# Swapping side chains on a minibinder for a GNAT acetyltransferase

The target is an acetyltransferase (GNAT) family protein from Actinomycetota.

Target sequence: MGRVRLRDVVTEADRRSVAHLRRGPGQEKYLNSMEDIFEEAVEDARAMPRMWAVHDDDSGKLVGFTMISDNIPQPMDDDLVGPYFLWKLLIDEGSQRRGYGTATLDAVIAYVRTRPNAEVLFTSCSDGPGSPRGFYLGYGFTDTGRVMWGENVLAYDLTAQHPSSD

Starting binder: MTNKEFIRKLIKKYLPNLSDEEVEEIFELAWELFEELVKNMSPRDAMFKVKRVIRRLAGVPLTFEERKKAIRQAIKDYKKYSKLLNLLKR

Structure prediction before any mutation:
């Protein structure tokens, strides 16, 4: 499960390097295009976006992309959830079902644990077919009962001792 | 808060000089756009695309009628895109 490393996506060249990543069939509803993701990051800088390419640690193969809000300053805009929120976790269609989703969460959580006041990592999902809800609950997120943007907000408790990828 | 409440809040936040009647006119169009978007993306992603449209309308010196026209065009464009996506799923 420690089989990925995260590479910062900052420059235009970095963005081009991940632009080809594809959603699998039936997942189109739960992910927007890579171009849309980059536009959102540029236009909503107050969300403190942090983007990473996800690579297989052994081969170096690009297997995915992930994005969080990284330490949103207070007072936080009331249309955001944070200070740490997982916006995107995309595993390329050809790399799915090999544990990369879990490994990516392990890596993201390891990073977030280093950050100021890191008590919770949030995300959100809907309940519809193809939703990542089962994946997040199985990983250890819990449903907060809060609804934002028509989605259920889930929380991962960073303050409990939780072995990362062990 | 409901998605309708959230959209009205966005409209009032970014277009604060609209009358209550004008807010409701923009809301009806923004809601129609949201309903089209959720056919092919998550509610969260759809809502942030609606937010982006509203923010872009606020950033350009448009008349109220021009703002409505812009949202109607966004709806039309996305309906065309959505139809193409459904054909490609076959």
């Amino acid at each position: 499960m420690g089989r990925v490393r995260l590479r910062d996506v900052v420059t235009e060249a970095d963005r081009r390097s991940v632009a080809h990543l594809r959603r699998g069939p039936g997942q189109e509803k739960y992910l927007n295009s890579m171009e849309d993701i980059f536009e959102e990051a540029v236009e909503d800088a107050r969300a403190m976006p942090r983007m990473w390419a996800v690579h297989d640690d052994d081969s170096g193969k690009l297997v995915g992309f992930t994005m969080i809000s990284d330490n949103i300053p207070q007072p936080m805009d009331d249309d955001l959830v944070g200070p740490y929120f997982l916006w995107k976790l995309l595993i390329d269609e050809g790399s799915q079902r090999r544990g990369y989703g879990t490994a990516t969460l392990d890596a993201v959580i390891a990073y977030v644990r280093t950050r100021p006041n890191a008590e919770v990592l949030f995300t959100s999902c809907s309940d519809g077919p193809g939703s990542p809800r089962g994946f997040y609950l199985g990983y250890g997120f819990t449903d907060t009962g809060r609804v934002m943007w028509g989605e259920n907000v889930l929380a991962y408790d960073l303050t409990a001792q939780h072995p990362s990828s062990d | 808060m409901t998605n309708k409440e959230f959209i009205r809040k966005l409209i009032k936040k970014y277009l604060p000089n609209l009358s209550d009647e004008e807010v409701e006119e923009i809301f009806e169009l923004a809601w129609e756009l949201f309903e089209e978007l959720v056919k092919n993306m998550s509610p969260r992603d759809a809502m942030f695309k609606v937010k982006r449209v509203i923010r872009r309308l606020a950033g350009v010196p448009l008349t109220f009628e021009e703002r409505k026209k812009a949202i109607r065009q966004a709806i039309k464009d996305y309906k065309k895109y959505s139809k193409l996506l459904n054909l490609l799923k076959r």

All structures and effects on binding here are computed predictions rather than measurements.

## Trial 1: L10Y/F48I

Is L10Y/F48I predicted to strengthen binding to the target?

Prediction: No, binding gets much weaker. In binder helix 3, F48 rests against target W87 and W149, whereas isoleucine meets target E40 instead. In helix 1, L10Y removes a faint contact with target D79. Binder R44 and R55 also lose hydrogen bonds to the target backbone. Lost aromatic packing is a plausible cause, though neither swap is tested alone. The starting design remains the baseline.

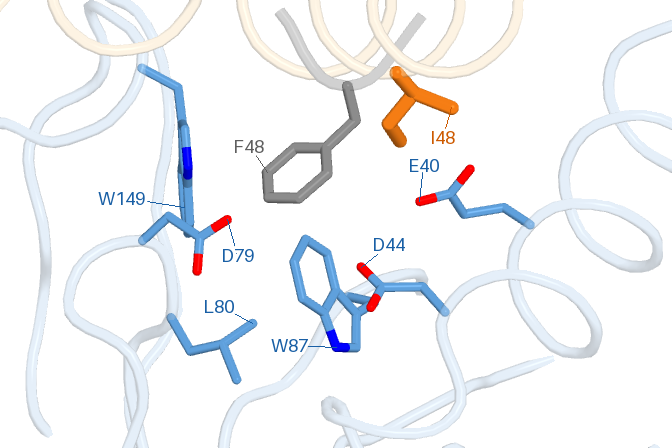
F48I with target E40, D44, D79, L80, W87 and W149, showing the old side chain in gray, the new one in orange and target residues in blue. The close-ups each come from a single predicted structure, whose polar contacts are dashed; the discussion ignores those that don't recur across predictions.

## Trial 2: F6L

Is the F6L variant expected to keep, gain or lose binding?

Prediction: Likely to gain binding. In binder helix 1, F6 touches target D79 and W149. Leucine keeps only D79, but binder N3 now lies against target W149 and hydrogen-bonds to its backbone, while binder K51 settles against D79. The smaller side chain may let its neighbours seat better. F6L joins the baseline.

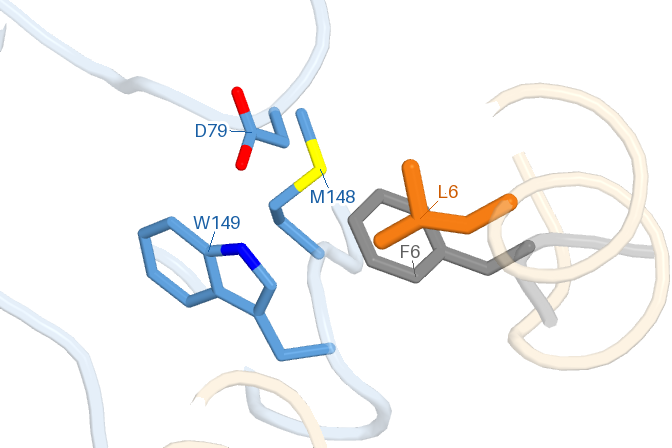
F6L with target D79, M148 and W149.

## Trial 3: K9Y

Would K9Y disrupt the modelled binding?

Prediction: No, binding looks undisturbed. This helix 1 swap trades a salt bridge to target D78 for a hydrogen bond to its backbone and contact with both D78 and D79. Other contacts come and go, and the changes may offset one another. The baseline keeps K9.

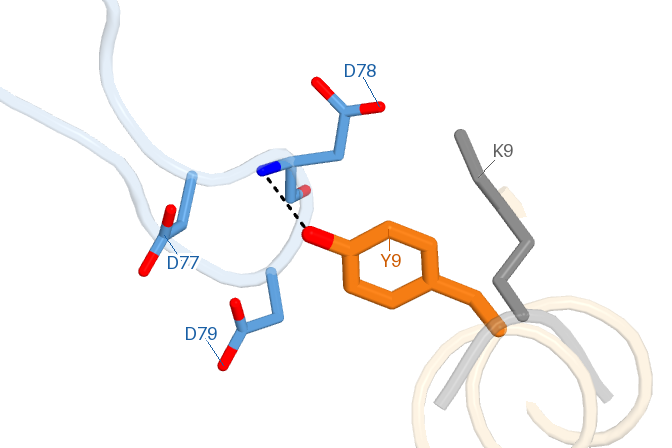
K9Y with target D77, D78 and D79.

## Trial 4: N40D

Does N40D strengthen the predicted binding?

Prediction: No, binding stays about the same. N40, in binder helix 2, only grazes target K29, and aspartate merely brushes target E28 and K29. The added charge seems too peripheral to matter, and the baseline is unchanged.

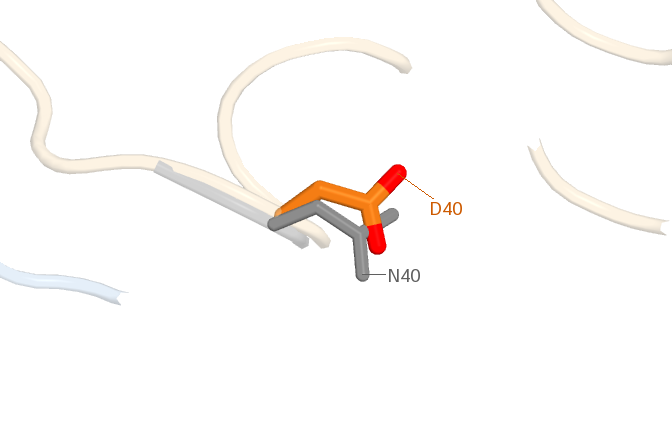
N40D, with no target residue near enough to draw.

## Trial 5: N3F/K51L

Should we expect N3F/K51L to keep, gain or lose binding?

Prediction: Likely to lose binding, by a wide margin. In binder helix 1, phenylalanine touches target W149 and G150 but cannot make N3's hydrogen bonds to their backbone. In helix 3, leucine gives up K51's salt bridges to target D44 and D79. Binder R55 also loses contacts with target E43. Both swaps remove polar links, so either could be responsible. Neither is kept.

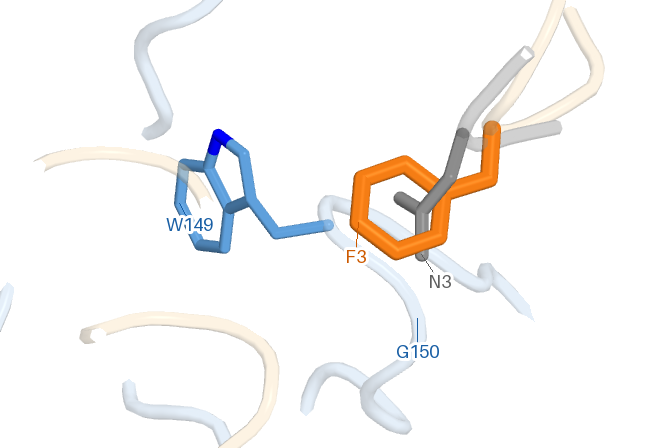
N3F with target W149 and G150.

## Trial 6: R44K/R67Q

Would R44K/R67Q be expected to disrupt binding?

Prediction: Yes, binding is weakened. R44, in binder helix 3, nestles among target F85, W87, W149 and E151. Lysine keeps those neighbours but loses the hydrogen bond to target S124 and the salt bridge to E151. Binder position 67, in helix 4, has no lasting target contact before or after. This suggests, without isolating it, that the site prefers arginine's broad hydrogen-bonding tip. The baseline stands.

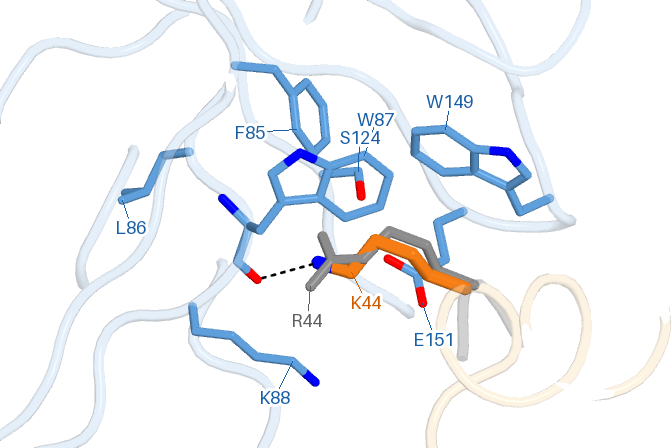
R44K with target F85, L86, W87, K88, S124, W149 and E151.

## Trial 7: L10I/R55W

Does L10I/R55W strengthen the computed binding?

Prediction: No, binding gets weaker. In the baseline, binder L10 leans on target D79, while R55 in helix 3 forms salt bridges with target E43 and D44 and a hydrogen bond to the E43 backbone. Neither replacement holds a target contact. Losing a positive charge beside this acidic patch probably hurts, although L10I may contribute. Both swaps are dropped.

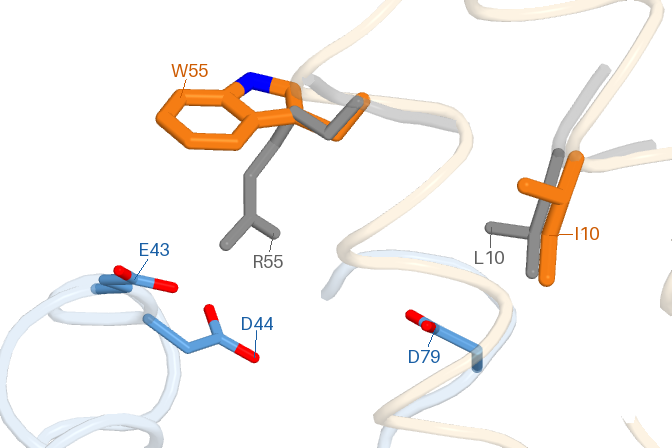
R55W and L10I with target E43, D44 and D79.

## Trial 8: L6I/R44L

Is L6I/R44L expected to keep, gain or lose binding?

Prediction: Likely to lose binding heavily. The variant cannot be placed reliably on the target, so its contacts are unknown. Leucine cannot reproduce the hydrogen bonds and salt bridge that binder R44's side chain makes with target W87, S124 and E151. That is a likely cause, but isoleucine at binder position 6 might also fit poorly beside target D79. The baseline is unchanged.

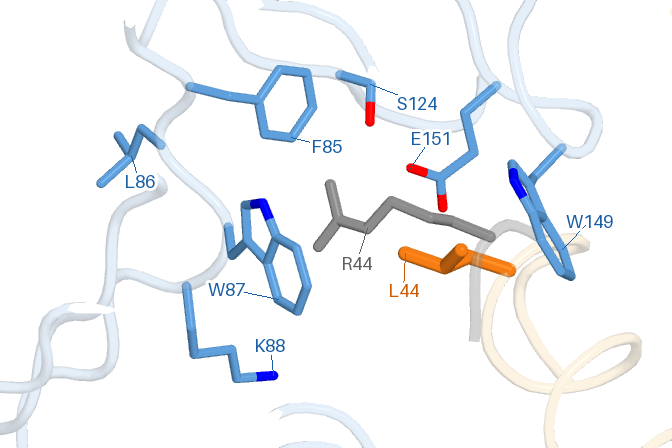
R44L with target F85, L86, W87, K88, S124, W149 and E151.

## Trial 9: D45V

Would D45V disrupt the predicted binding?

Prediction: Yes, binding is severely disrupted. D45, in binder helix 3, touches target N32 and forms a salt bridge with target K88. Valine keeps only the N32 contact, and binder N3, S42 and P43 lose contacts along the target's W149–E151 loop. Pairing with K88 apparently outweighs any repulsion between the aspartate and nearby target E40. D45 stays.

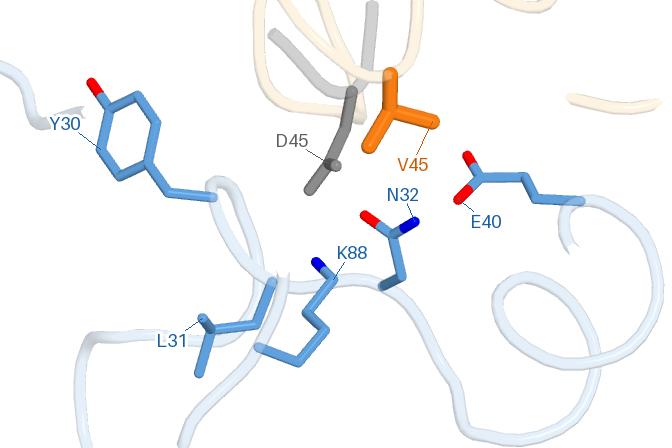
D45V with target Y30, L31, N32, E40 and K88.

## Trial 10: F34W/M41F

Is F34W/M41F predicted to strengthen binding?

Prediction: Yes, it strengthens binding. M41, in the binder loop before helix 3, hardly reaches target K29, whereas phenylalanine lies against target L31 and N32. Binder N40 gains a backbone hydrogen bond with L31, and binder K49 a hydrogen bond to N32. Position 34, in binder helix 2, has no stable target contact with either side chain. The new ring at 41 is the likelier contributor, but the swaps are not separated. Both join the baseline.

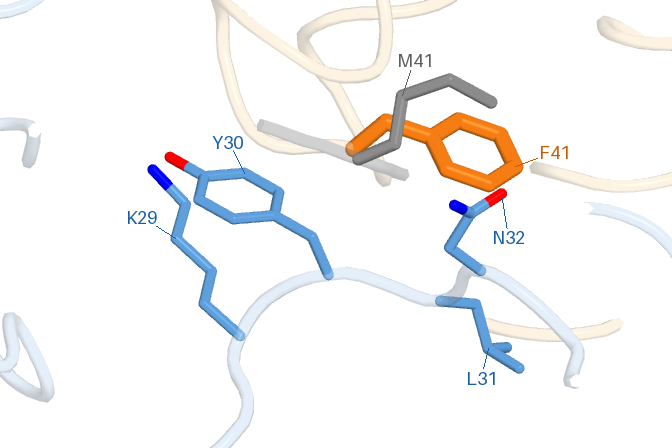
M41F with target K29, Y30, L31 and N32.

## Trial 11: N3Y

Should we expect N3Y to keep, gain or lose binding?

Prediction: Likely to lose a great deal of binding. Binder N3 touches target W149 and hydrogen-bonds to the G150 backbone. With tyrosine, no dependable bound arrangement emerges. A bulky ring may be unable to replace a small amide against this loop, which also fits the N3F/K51L result. The baseline keeps N3.

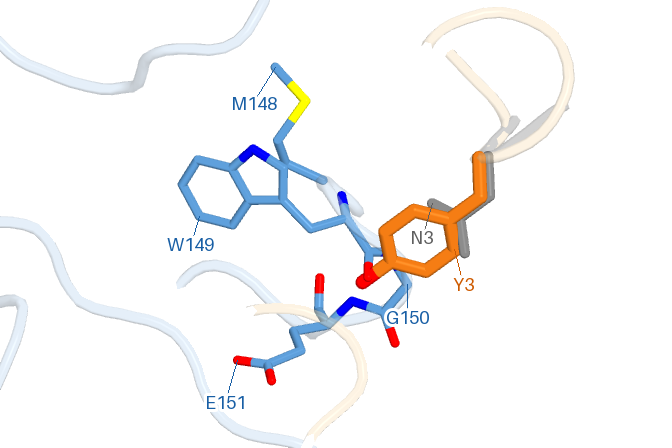
N3Y laid onto the baseline's pose, with target M148, W149, G150 and E151.

## Trial 12: K9G

Would K9G be expected to disrupt binding?

Prediction: No, binding looks about the same. Glycine gives up the salt bridge to target D78, and binder N40 and F41 lose their contacts with target L31. Together with K9Y, this suggests that the salt bridge is dispensable. The swap is not carried forward.

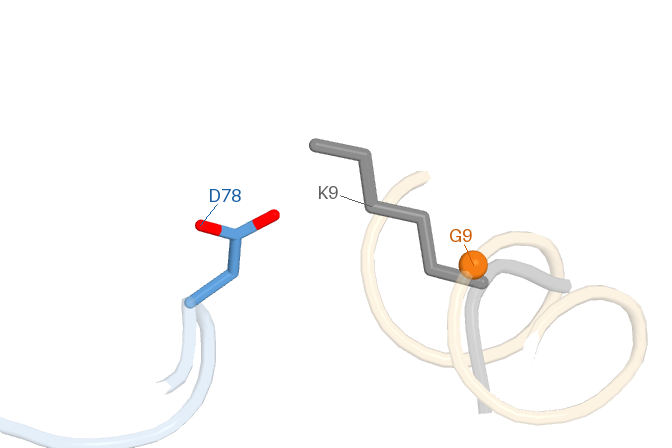
K9G with target D78.

## Trial 13: K80A

Does K80A strengthen the modelled binding?

Prediction: No, binding hardly changes. Neither lysine nor alanine at this position in binder helix 4 engages the target steadily. The backbone hydrogen bond between binder N40 and target L31 disappears at no evident cost. The baseline stands.

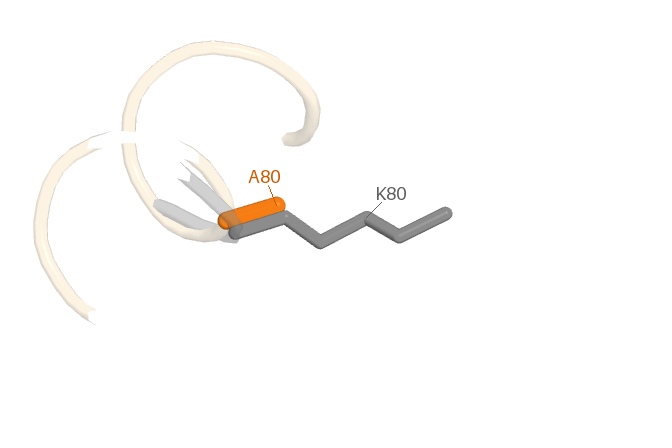
K80A, with no target residue near enough to draw.

## Trial 14: S42A

Is the S42A variant expected to keep, gain or lose binding?

Prediction: Likely to keep it. Binder loop residue S42 touches target Y30 and hydrogen-bonds to target E151, while alanine only skims E151. The hydroxyl seems optional, perhaps because binder R44 also holds E151. The baseline retains S42.

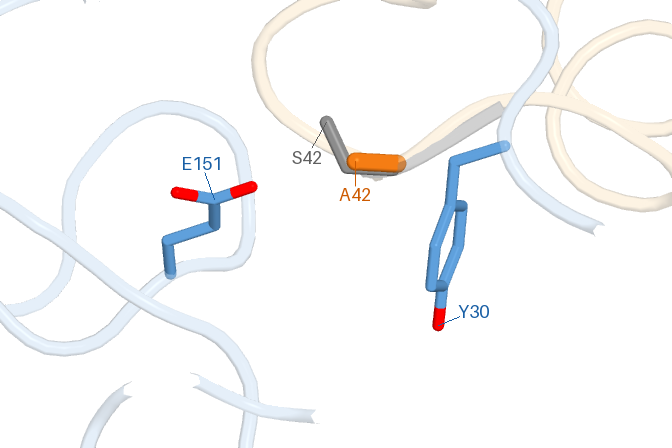
S42A with target Y30 and E151.

## Trial 15: K51Y/R52Y

Would K51Y/R52Y disrupt the computed binding?

Prediction: Yes, binding is badly disrupted. In binder helix 3, K51 forms salt bridges with target D44 and D79, and R52 with target E39, E40 and E43. The variant's placement is too uncertain to assign contacts. Neutral tyrosines probably cannot complement this acidic surface, though each swap's share is unknown. Neither is kept.

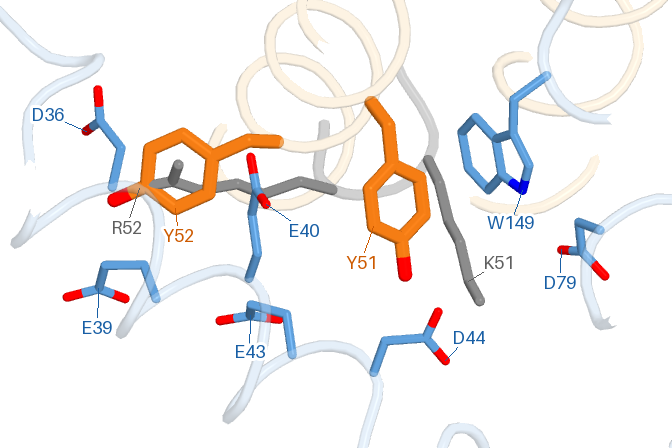
R52Y and K51Y with target D36, E39, E40, E43, D44, D79 and W149.

## Trial 16: V38L

Does V38L strengthen the predicted binding?

Prediction: No, binding stays about the same. In binder helix 2, neither valine nor the larger leucine makes a lasting target contact, so the extra bulk appears to add nothing. The baseline keeps V38.

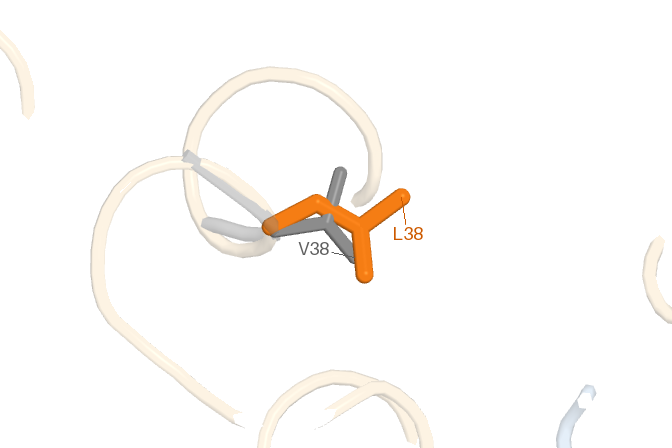
V38L, with no target residue near enough to draw.

## The design carried forward

The best design overall carries F6L/F34W/M41F. It is predicted to bind far better than the start, and its interface is modelled with confidence.

Final binder: MTNKELIRKLIKKYLPNLSDEEVEEIFELAWELWEELVKNFSPRDAMFKVKRVIRRLAGVPLTFEERKKAIRQAIKDYKKYSKLLNLLKR

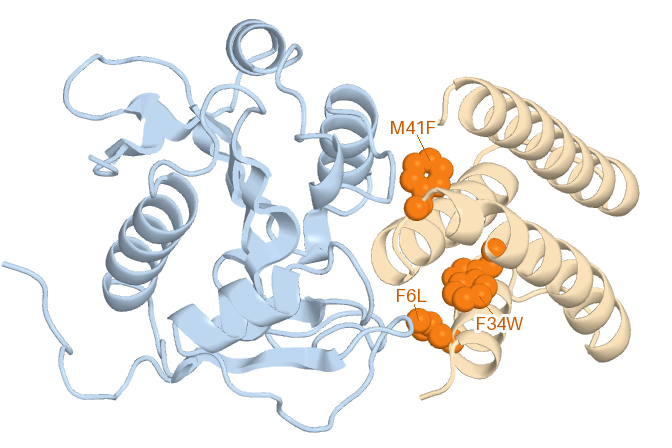
The whole final complex, with the target pale blue, the binder pale orange and the side chains of F6L/F34W/M41F as orange spheres.

## What this target wants from a binder

The predictions favor an interface built on binder helix 3. Arginine at 44 combines contact with the target's aromatic rings and polar bonds to target S124 and E151. Aspartate at 45 pairs with target K88, and phenylalanine at 48 meets target W87 and W149. Positive side chains at 51, 52 and 55 face the target's acidic E39, E40, E43, D44 and D79. Of these binder positions, only 45 is tested alone, so the other preferences are inferred from paired swaps.

Around that core, the predictions favor a small hydrogen-bonding asparagine at binder position 3, leucine over phenylalanine at 6, and phenylalanine at 41 against target L31 and N32, tested only alongside F34W. Binder positions 9, 38, 40, 42 and 80 tolerate the swaps tried, without clear gain.

They argue against aromatic rings at binder position 3 and against trading helix 3's charged contacts for hydrophobic or aromatic side chains. More tentatively, they favor leaving binder L10 in place and avoiding even lysine as a substitute for R44.